The starting design is a 64-residue helical minibinder, and its target is uL22c, a protein of the large ribosomal subunit.

Target sequence: MIKKNPDEVYALGQHIRMSAHKARRVIDQIRGRSYQETLMILELMPYRACYPIFKLVYSAAANARHNRGLNEANLVISKAEVNEGTTVKRLKPRARGRSYLIKRPTCHITIVLKDRSLSTK

Starting design: GGRATLRMLMLRFLETVRAQGTPEDVAEVERIIRKYDAASDRDYRAVFQEMLEFLREFRARMAQ

Folding the sequences together gives this model.
Amino acid sequence: MIKKNPDEVYALGQHIRMSAHKARRVIDQIRGRSYQETLMILELMPYRACYPIFKLVYSAAANARHNRGLNEANLVISKAEVNEGTTVKRLKPRARGRSYLIKRPTCHITIVLKDRSLSTK
Amino acid sequence: GGRATLRMLMLRFLETVRAQGTPEDVAEVERIIRKYDAASDRDYRAVFQEMLEFLREFRARMAQ
């Protein structure tokens, strides 16, 4: 359940083409980190799977700047969750006229950016 | 990653360090950026790793 707080920016990536396990490994590396470190880590990692997560985080922060005037220096990844999505099944042709089933897992990624400057902790 | 994208990220981090860090912190970030700009296309990523390590140390100090 996602609450709409004025100091939080919600980002949802649906139907991302990777397994939840692979996505969780990346997501576990960024949970709790500042936005700036998160983008740096995602750009350095050699996995193509990092690109959708990078775009998701980058777009959410850009919207926060434009819509709320939030300073990206104060944004942190306060929540990060991965849920299994639908596994897409495809038939791939093989030699000798036979086909085999390819399973393409998907996942859904929820990221919440929080402005630490507005936190009262 | 793209060399220009990594540079942009370092410049935005420099703005954060100017706002939140010491003059020594700013000088170190600026030094790393100069080293990055001088690096070959094969070496710039290694220089960027220095920035990432600095960022991690910087954030750890700021969280105390």

All structures and outcomes here come from computer prediction, not laboratory measurement.

The binder lays its first and third helices against a mostly helical face of the target. Binder residues Leu6, Leu9, Phe13, Phe48, Leu52 and Leu55 gather around a nonpolar patch formed by the target's Leu39, Met40 and Leu44. Around this patch, the binder's Arg12, Thr16, Gln20, Arg56 and Arg59 face polar and charged groups.

## Design 1: R56Q

R56Q, in the third helix, is predicted to weaken binding greatly. The binder's Arg56 forms a salt bridge with target Glu37, although it also lies near the like-charged target Arg33. Glutamine removes both attraction and repulsion, but the variant cannot be placed reliably on the target, so the cause is unclear. The starting design is kept.

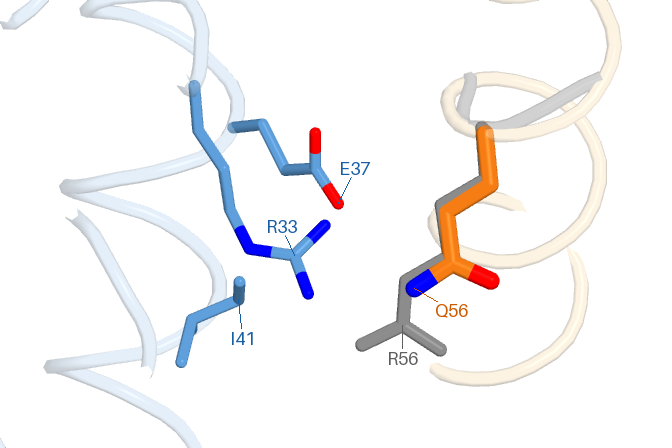
R56Q overlaid on the earlier design's pose, with the old side chain gray, the new one orange, and target Arg33, Glu37 and Ile41 blue. In every panel, a dashed line is a polar contact in that particular model; the text follows the consensus of the predictions, so the two can differ.

## Design 2: L52F

One helical turn away, L52F underperforms badly in silico. The binder's Leu52 rests against target Met40, whereas the phenylalanine variant has no dependable binding position. Both residues are hydrophobic, so the larger, rigid ring may simply fit poorly. Leucine stays.

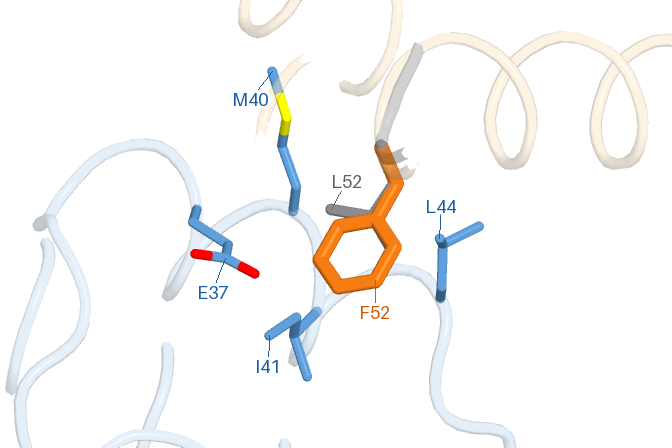
L52F superimposed on the earlier design's pose, with target Glu37, Met40, Ile41 and Leu44.

## Design 3: R59N

R59N, toward the end of the third helix, is predicted to boost binding substantially. The binder's Arg59 sits near target Arg116, bringing positive charges together. Asparagine is shorter and uncharged, and it hydrogen-bonds to Ser34 in a target loop. Relief of repulsion and the new bond probably both help. This becomes the best design so far.

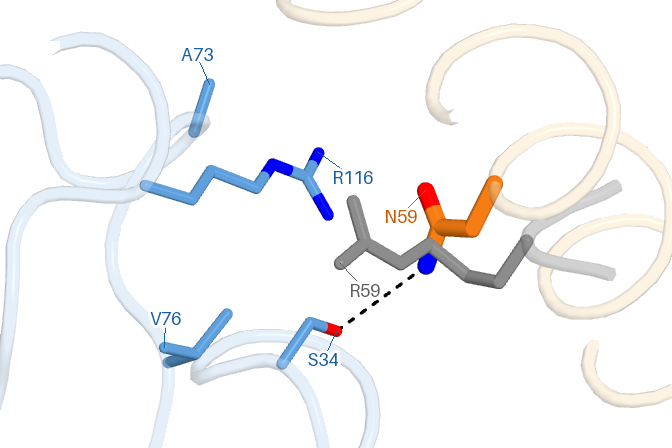
R59N beside target Ser34, Ala73, Val76 and Arg116.

## Design 4: R56Y

Added to the design carrying Asn59, R56Y is predicted to be strongly deleterious. Tyrosine still lies against target Glu37, but arginine's salt bridge is gone and no hydrogen bond replaces it. This suggests that touching the glutamate is not enough, and that its carboxylate needs a well-placed polar partner. The mutation is dropped.

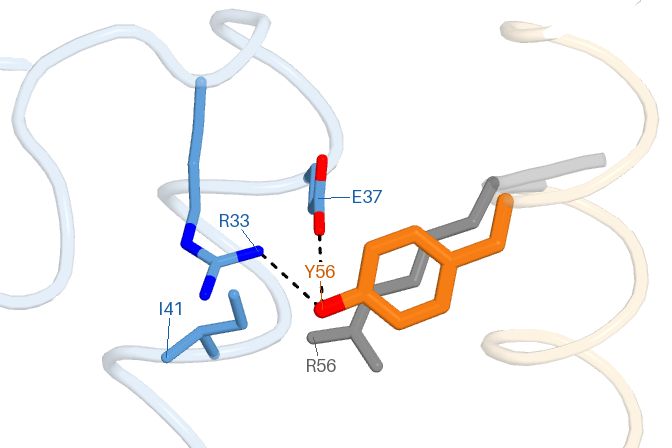
R56Y with target Arg33, Glu37 and Ile41.

## Design 5: L9V

In the first helix, L9V is predicted to destabilize the complex severely. The binder's Leu9 nestles against target Leu39 and Met40, and with valine no trustworthy arrangement of the complex emerges. Valine is shorter and branches next to the backbone, so it may both fall short of the patch and suit the helix less well. Leu9 is retained.

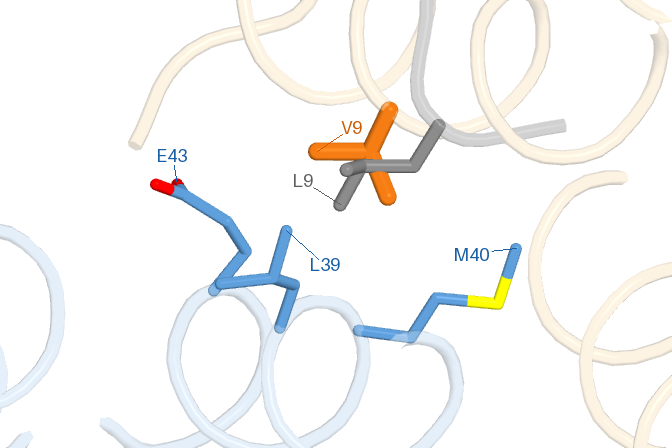
L9V facing target Leu39, Met40 and Glu43.

## Design 6: T16D

T16D is predicted to diminish binding sharply. The binder's Thr16, in the first helix, hydrogen-bonds to target Gln36 and touches target Ala73. The variant's placement is too uncertain to assign contacts, but a charged carboxylate is plausibly costly to shield from water in this spot. Threonine remains.

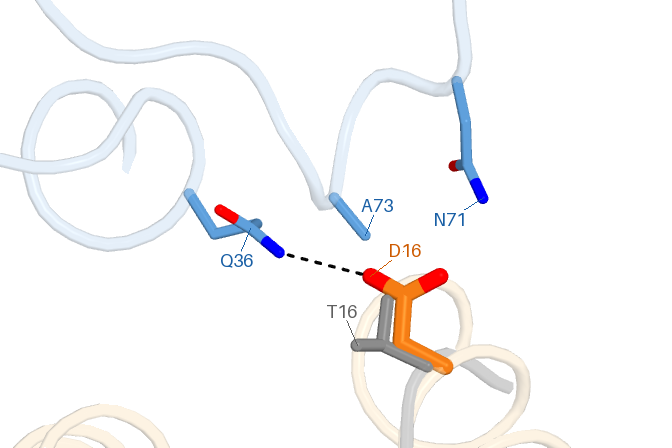
T16D near target Gln36, Asn71 and Ala73.

## Design 7: R56Q with Asn59

R56Q, now made alongside Asn59, outperforms the best design so far in silico. Glutamine stays against target Glu37, trades the salt bridge for a hydrogen bond, and brings no positive charge near target Arg33, which may account for the gain.

The same mutation fares very badly in Design 1, where binder position 59 is arginine. The contacts do not explain the reversal, but it shows that a mutation's effect can depend on its neighbors. Gln56 and Asn59 both go forward.

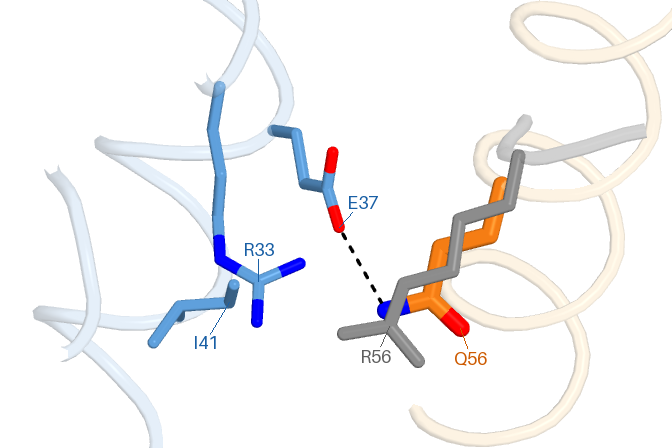
R56Q with target Arg33, Glu37 and Ile41.

## Design 8: L9E

A large loss of binding is predicted for L9E. Glutamate keeps leucine's contact with target Leu39 but no longer reaches Met40. Elsewhere, binder Thr5 parts from target Glu43, and binder Arg45 loses a hydrogen bond to the backbone of target Leu44. A charge on the nonpolar patch seems to unsettle both helices. Together with L9V, this suggests that the position needs both reach and hydrophobicity, and leucine stays.

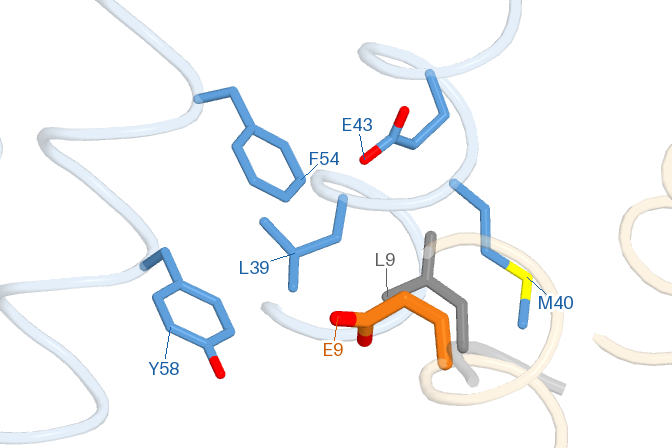
L9E among target Leu39, Met40, Glu43, Phe54 and Tyr58.

## Design 9: T16V

T16V underperforms by a wide margin in silico, and the variant settles into no convincing position. Valine has nearly the shape of threonine but lacks its hydroxyl, so its side chain cannot hydrogen-bond to target Gln36. Since aspartate also fares poorly, the site appears to favor a small, uncharged polar residue. The binder keeps Thr16.

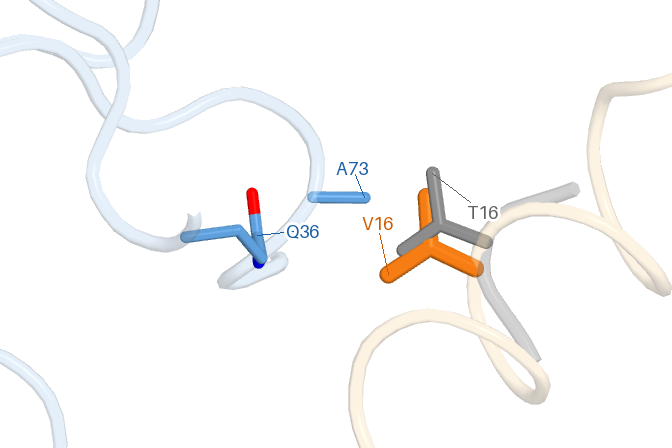
T16V next to target Gln36 and Ala73.

## Design 10: Q20W

At the end of the first helix, Q20W is predicted to be highly deleterious. In the best design so far, Gln20 only grazes target Ala73 and Asn74, yet with tryptophan the complex cannot be modelled reliably. The bulky ring may not fit this edge of the site, since light contact need not mean spare room. Glutamine is retained.

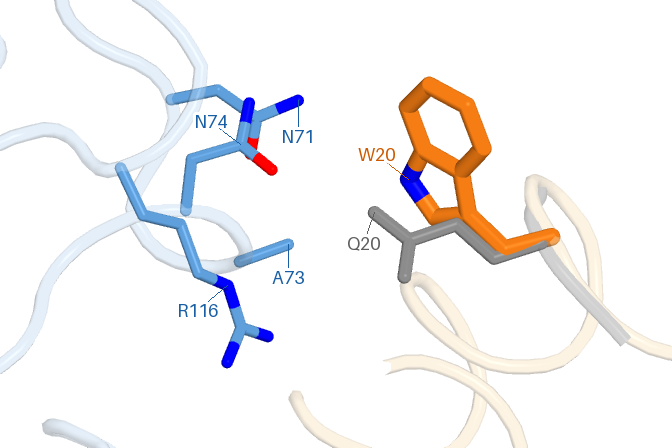
Q20W with target Asn71, Ala73, Asn74 and Arg116.

## Design 11: L55H

L55H, in the third helix, is predicted to weaken binding markedly. Like leucine, histidine sits against target Gln36, Glu37 and Met40, and it even adds a hydrogen bond to the backbone of Glu37. The contacts alone therefore do not account for the result. Burying a polar ring may cost more than the bond returns. The binder's Leu55 stays.

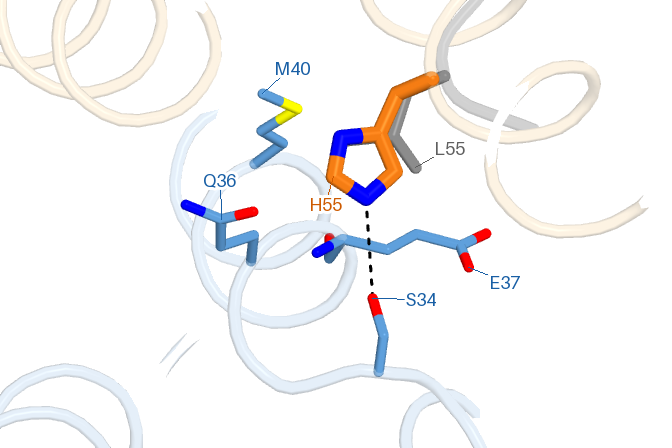
L55H against target Ser34, Gln36, Glu37 and Met40.

## Design 12: Q56A

Q56A is predicted to destabilize the complex considerably. Alanine gives up glutamine's hydrogen bond and packing with target Glu37 and makes no lasting contact of its own, while binder Leu52 loses touch with target Ile41. Backbone hydrogen bonds gained between binder Gly1 and Gly2 and target Glu43 evidently do not compensate. Alanine is also uncharged, so glutamine's value seems to go beyond avoiding repulsion. Gln56 is kept.

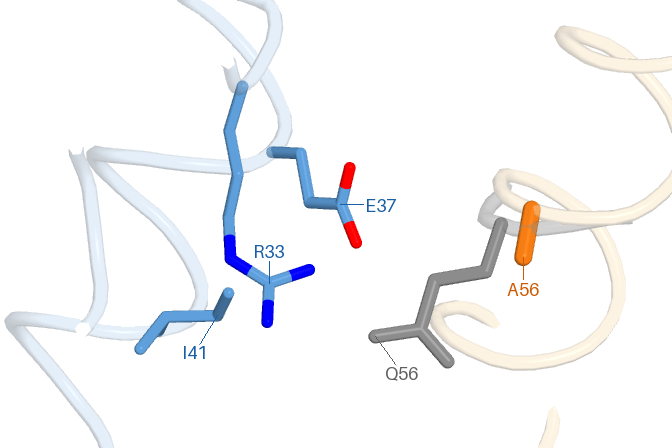
Q56A opposite target Arg33, Glu37 and Ile41.

## Design 13: F48G

F48G, in the third helix, is predicted to strengthen binding. The binder's Phe48 covers target Met40 and Leu44, whereas glycine hardly reaches Leu44. The surrounding packing shifts: binder Thr5 gains contact with target Phe54, binder Leu6 regains target Leu44, and binder Met51 meets target Met40 as binder Leu52 leaves it.

Glycine usually costs helix stability, but removing the ring may let neighboring side chains settle more closely onto the target. Gly48 joins Gln56 and Asn59 in the best design so far.

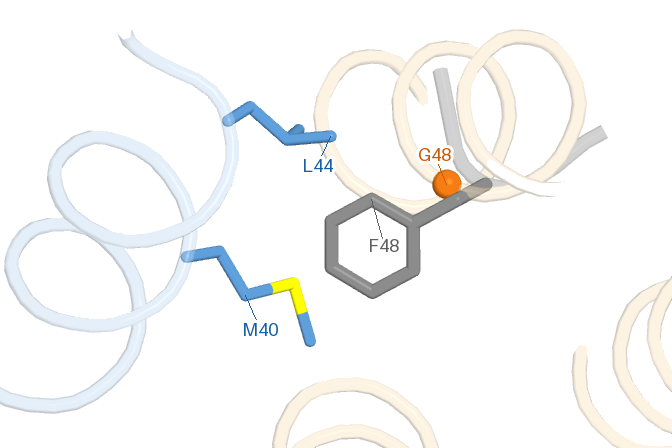
F48G beside target Met40 and Leu44.

## Design 14: F13Q

In the first helix, F13Q is predicted to diminish binding. The binder's Phe13 leans on target Met40, while glutamine only brushes target Gln36. Binder Asn59 picks up a hydrogen bond to target Glu37, but this apparently does not repay the lost pairing of an aromatic ring with methionine. Phenylalanine remains.

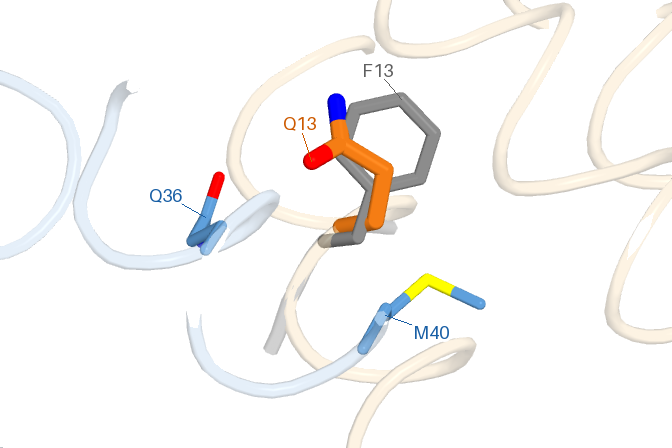
F13Q with target Gln36 and Met40.

## Design 15: G48Q

G48Q heavily underperforms in silico. Glutamine makes fuller contact with target Leu44 than glycine does, but binder Leu6 loses its own contact with that residue. This mirrors F48G and suggests that a large side chain here, aromatic or polar, interferes with more useful packing by the first helix. Glycine stays.

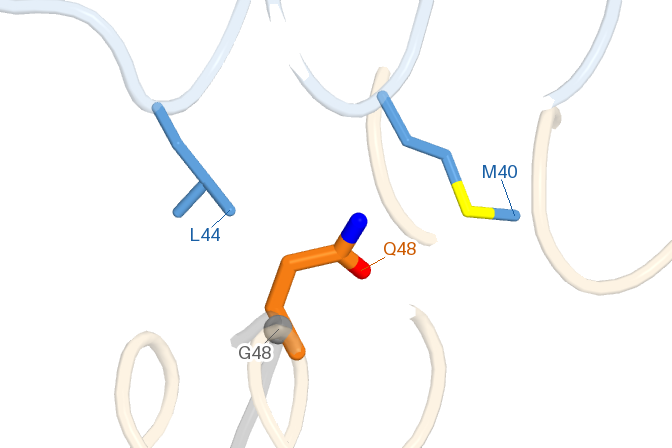
G48Q near target Met40 and Leu44.

## Design 16: L6A

L6A is predicted to weaken binding greatly. The binder's Leu6 spans target Glu43 and Leu44, whereas alanine merely skims Glu43. Binder Phe13 also comes away from target Met40, although binder Leu52 returns to it. The leucine probably helps seat the first helix on the nonpolar patch, and it is retained.

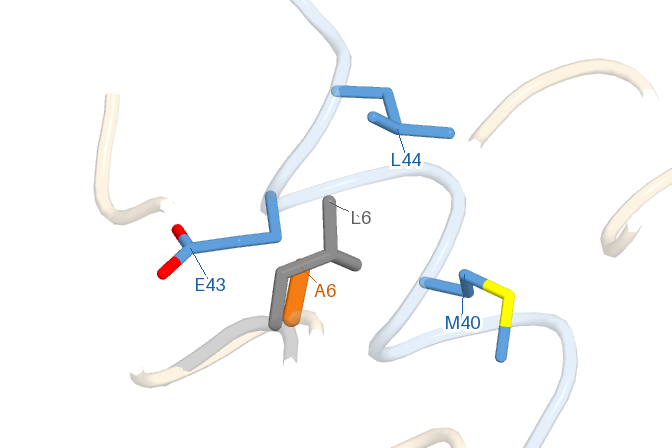
L6A facing target Met40, Glu43 and Leu44.

## Design 17: R12K

R12K, also in the first helix, is predicted to be neutral. Lysine preserves a backbone hydrogen bond with target Gln36 but loses arginine's hydrogen bond to target Tyr58 and salt bridge with target Glu72. It also avoids a close approach to the like-charged target Arg65, so losses and relief may roughly cancel. The binder keeps Arg12.

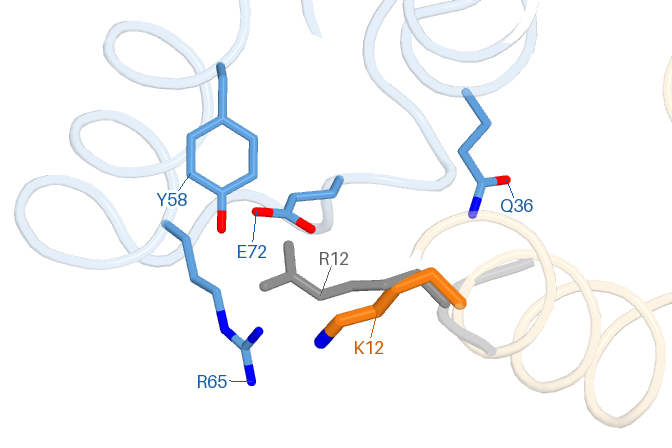
R12K among target Gln36, Tyr58, Arg65 and Glu72.

## What the predictions favor

The best design overall is Design 13, which carries F48G, R56Q and R59N. It far outperforms the starting design in silico, and its interface is predicted with confidence.

Final sequence: GGRATLRMLMLRFLETVRAQGTPEDVAEVERIIRKYDAASDRDYRAVGQEMLEFLQEFNARMAQ

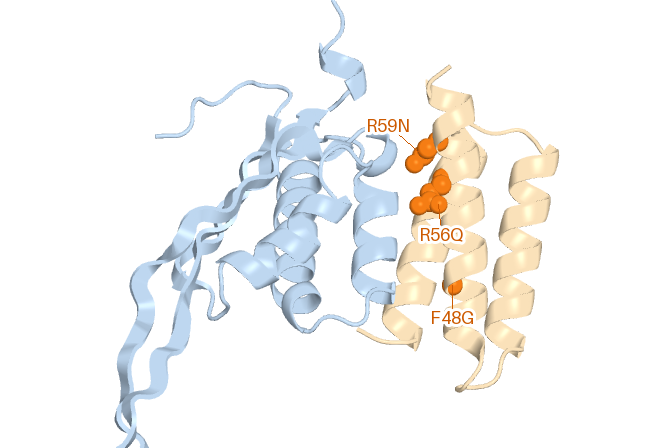
The whole final complex, with the target pale blue, the binder pale orange, and the mutated positions 48, 56 and 59 as orange spheres.

The predictions favor a binder that covers the target's Leu39, Met40 and Leu44 with well-fitted hydrophobic side chains: leucines at binder positions 6, 9, 52 and 55 and phenylalanine at 13, supported by Met51. Shortening those at 6 or 9, enlarging the one at 52, or placing polar groups at 9, 13 or 55 is disfavored. At position 48, glycine does better than either larger residue tried, apparently by leaving its neighbors room.

Around that core, the predictions favor uncharged hydrogen-bonding residues on the binder: Thr16 for target Gln36, Asn59 for target Ser34 and, with Asn59 present, Gln56 for target Glu37. Binder position 12 accepts arginine or lysine. The features to avoid at this rim are a bulky ring at position 20, a positive charge beside target Arg116, and side chains at 16 or 56 that cannot keep their polar bonds to the target.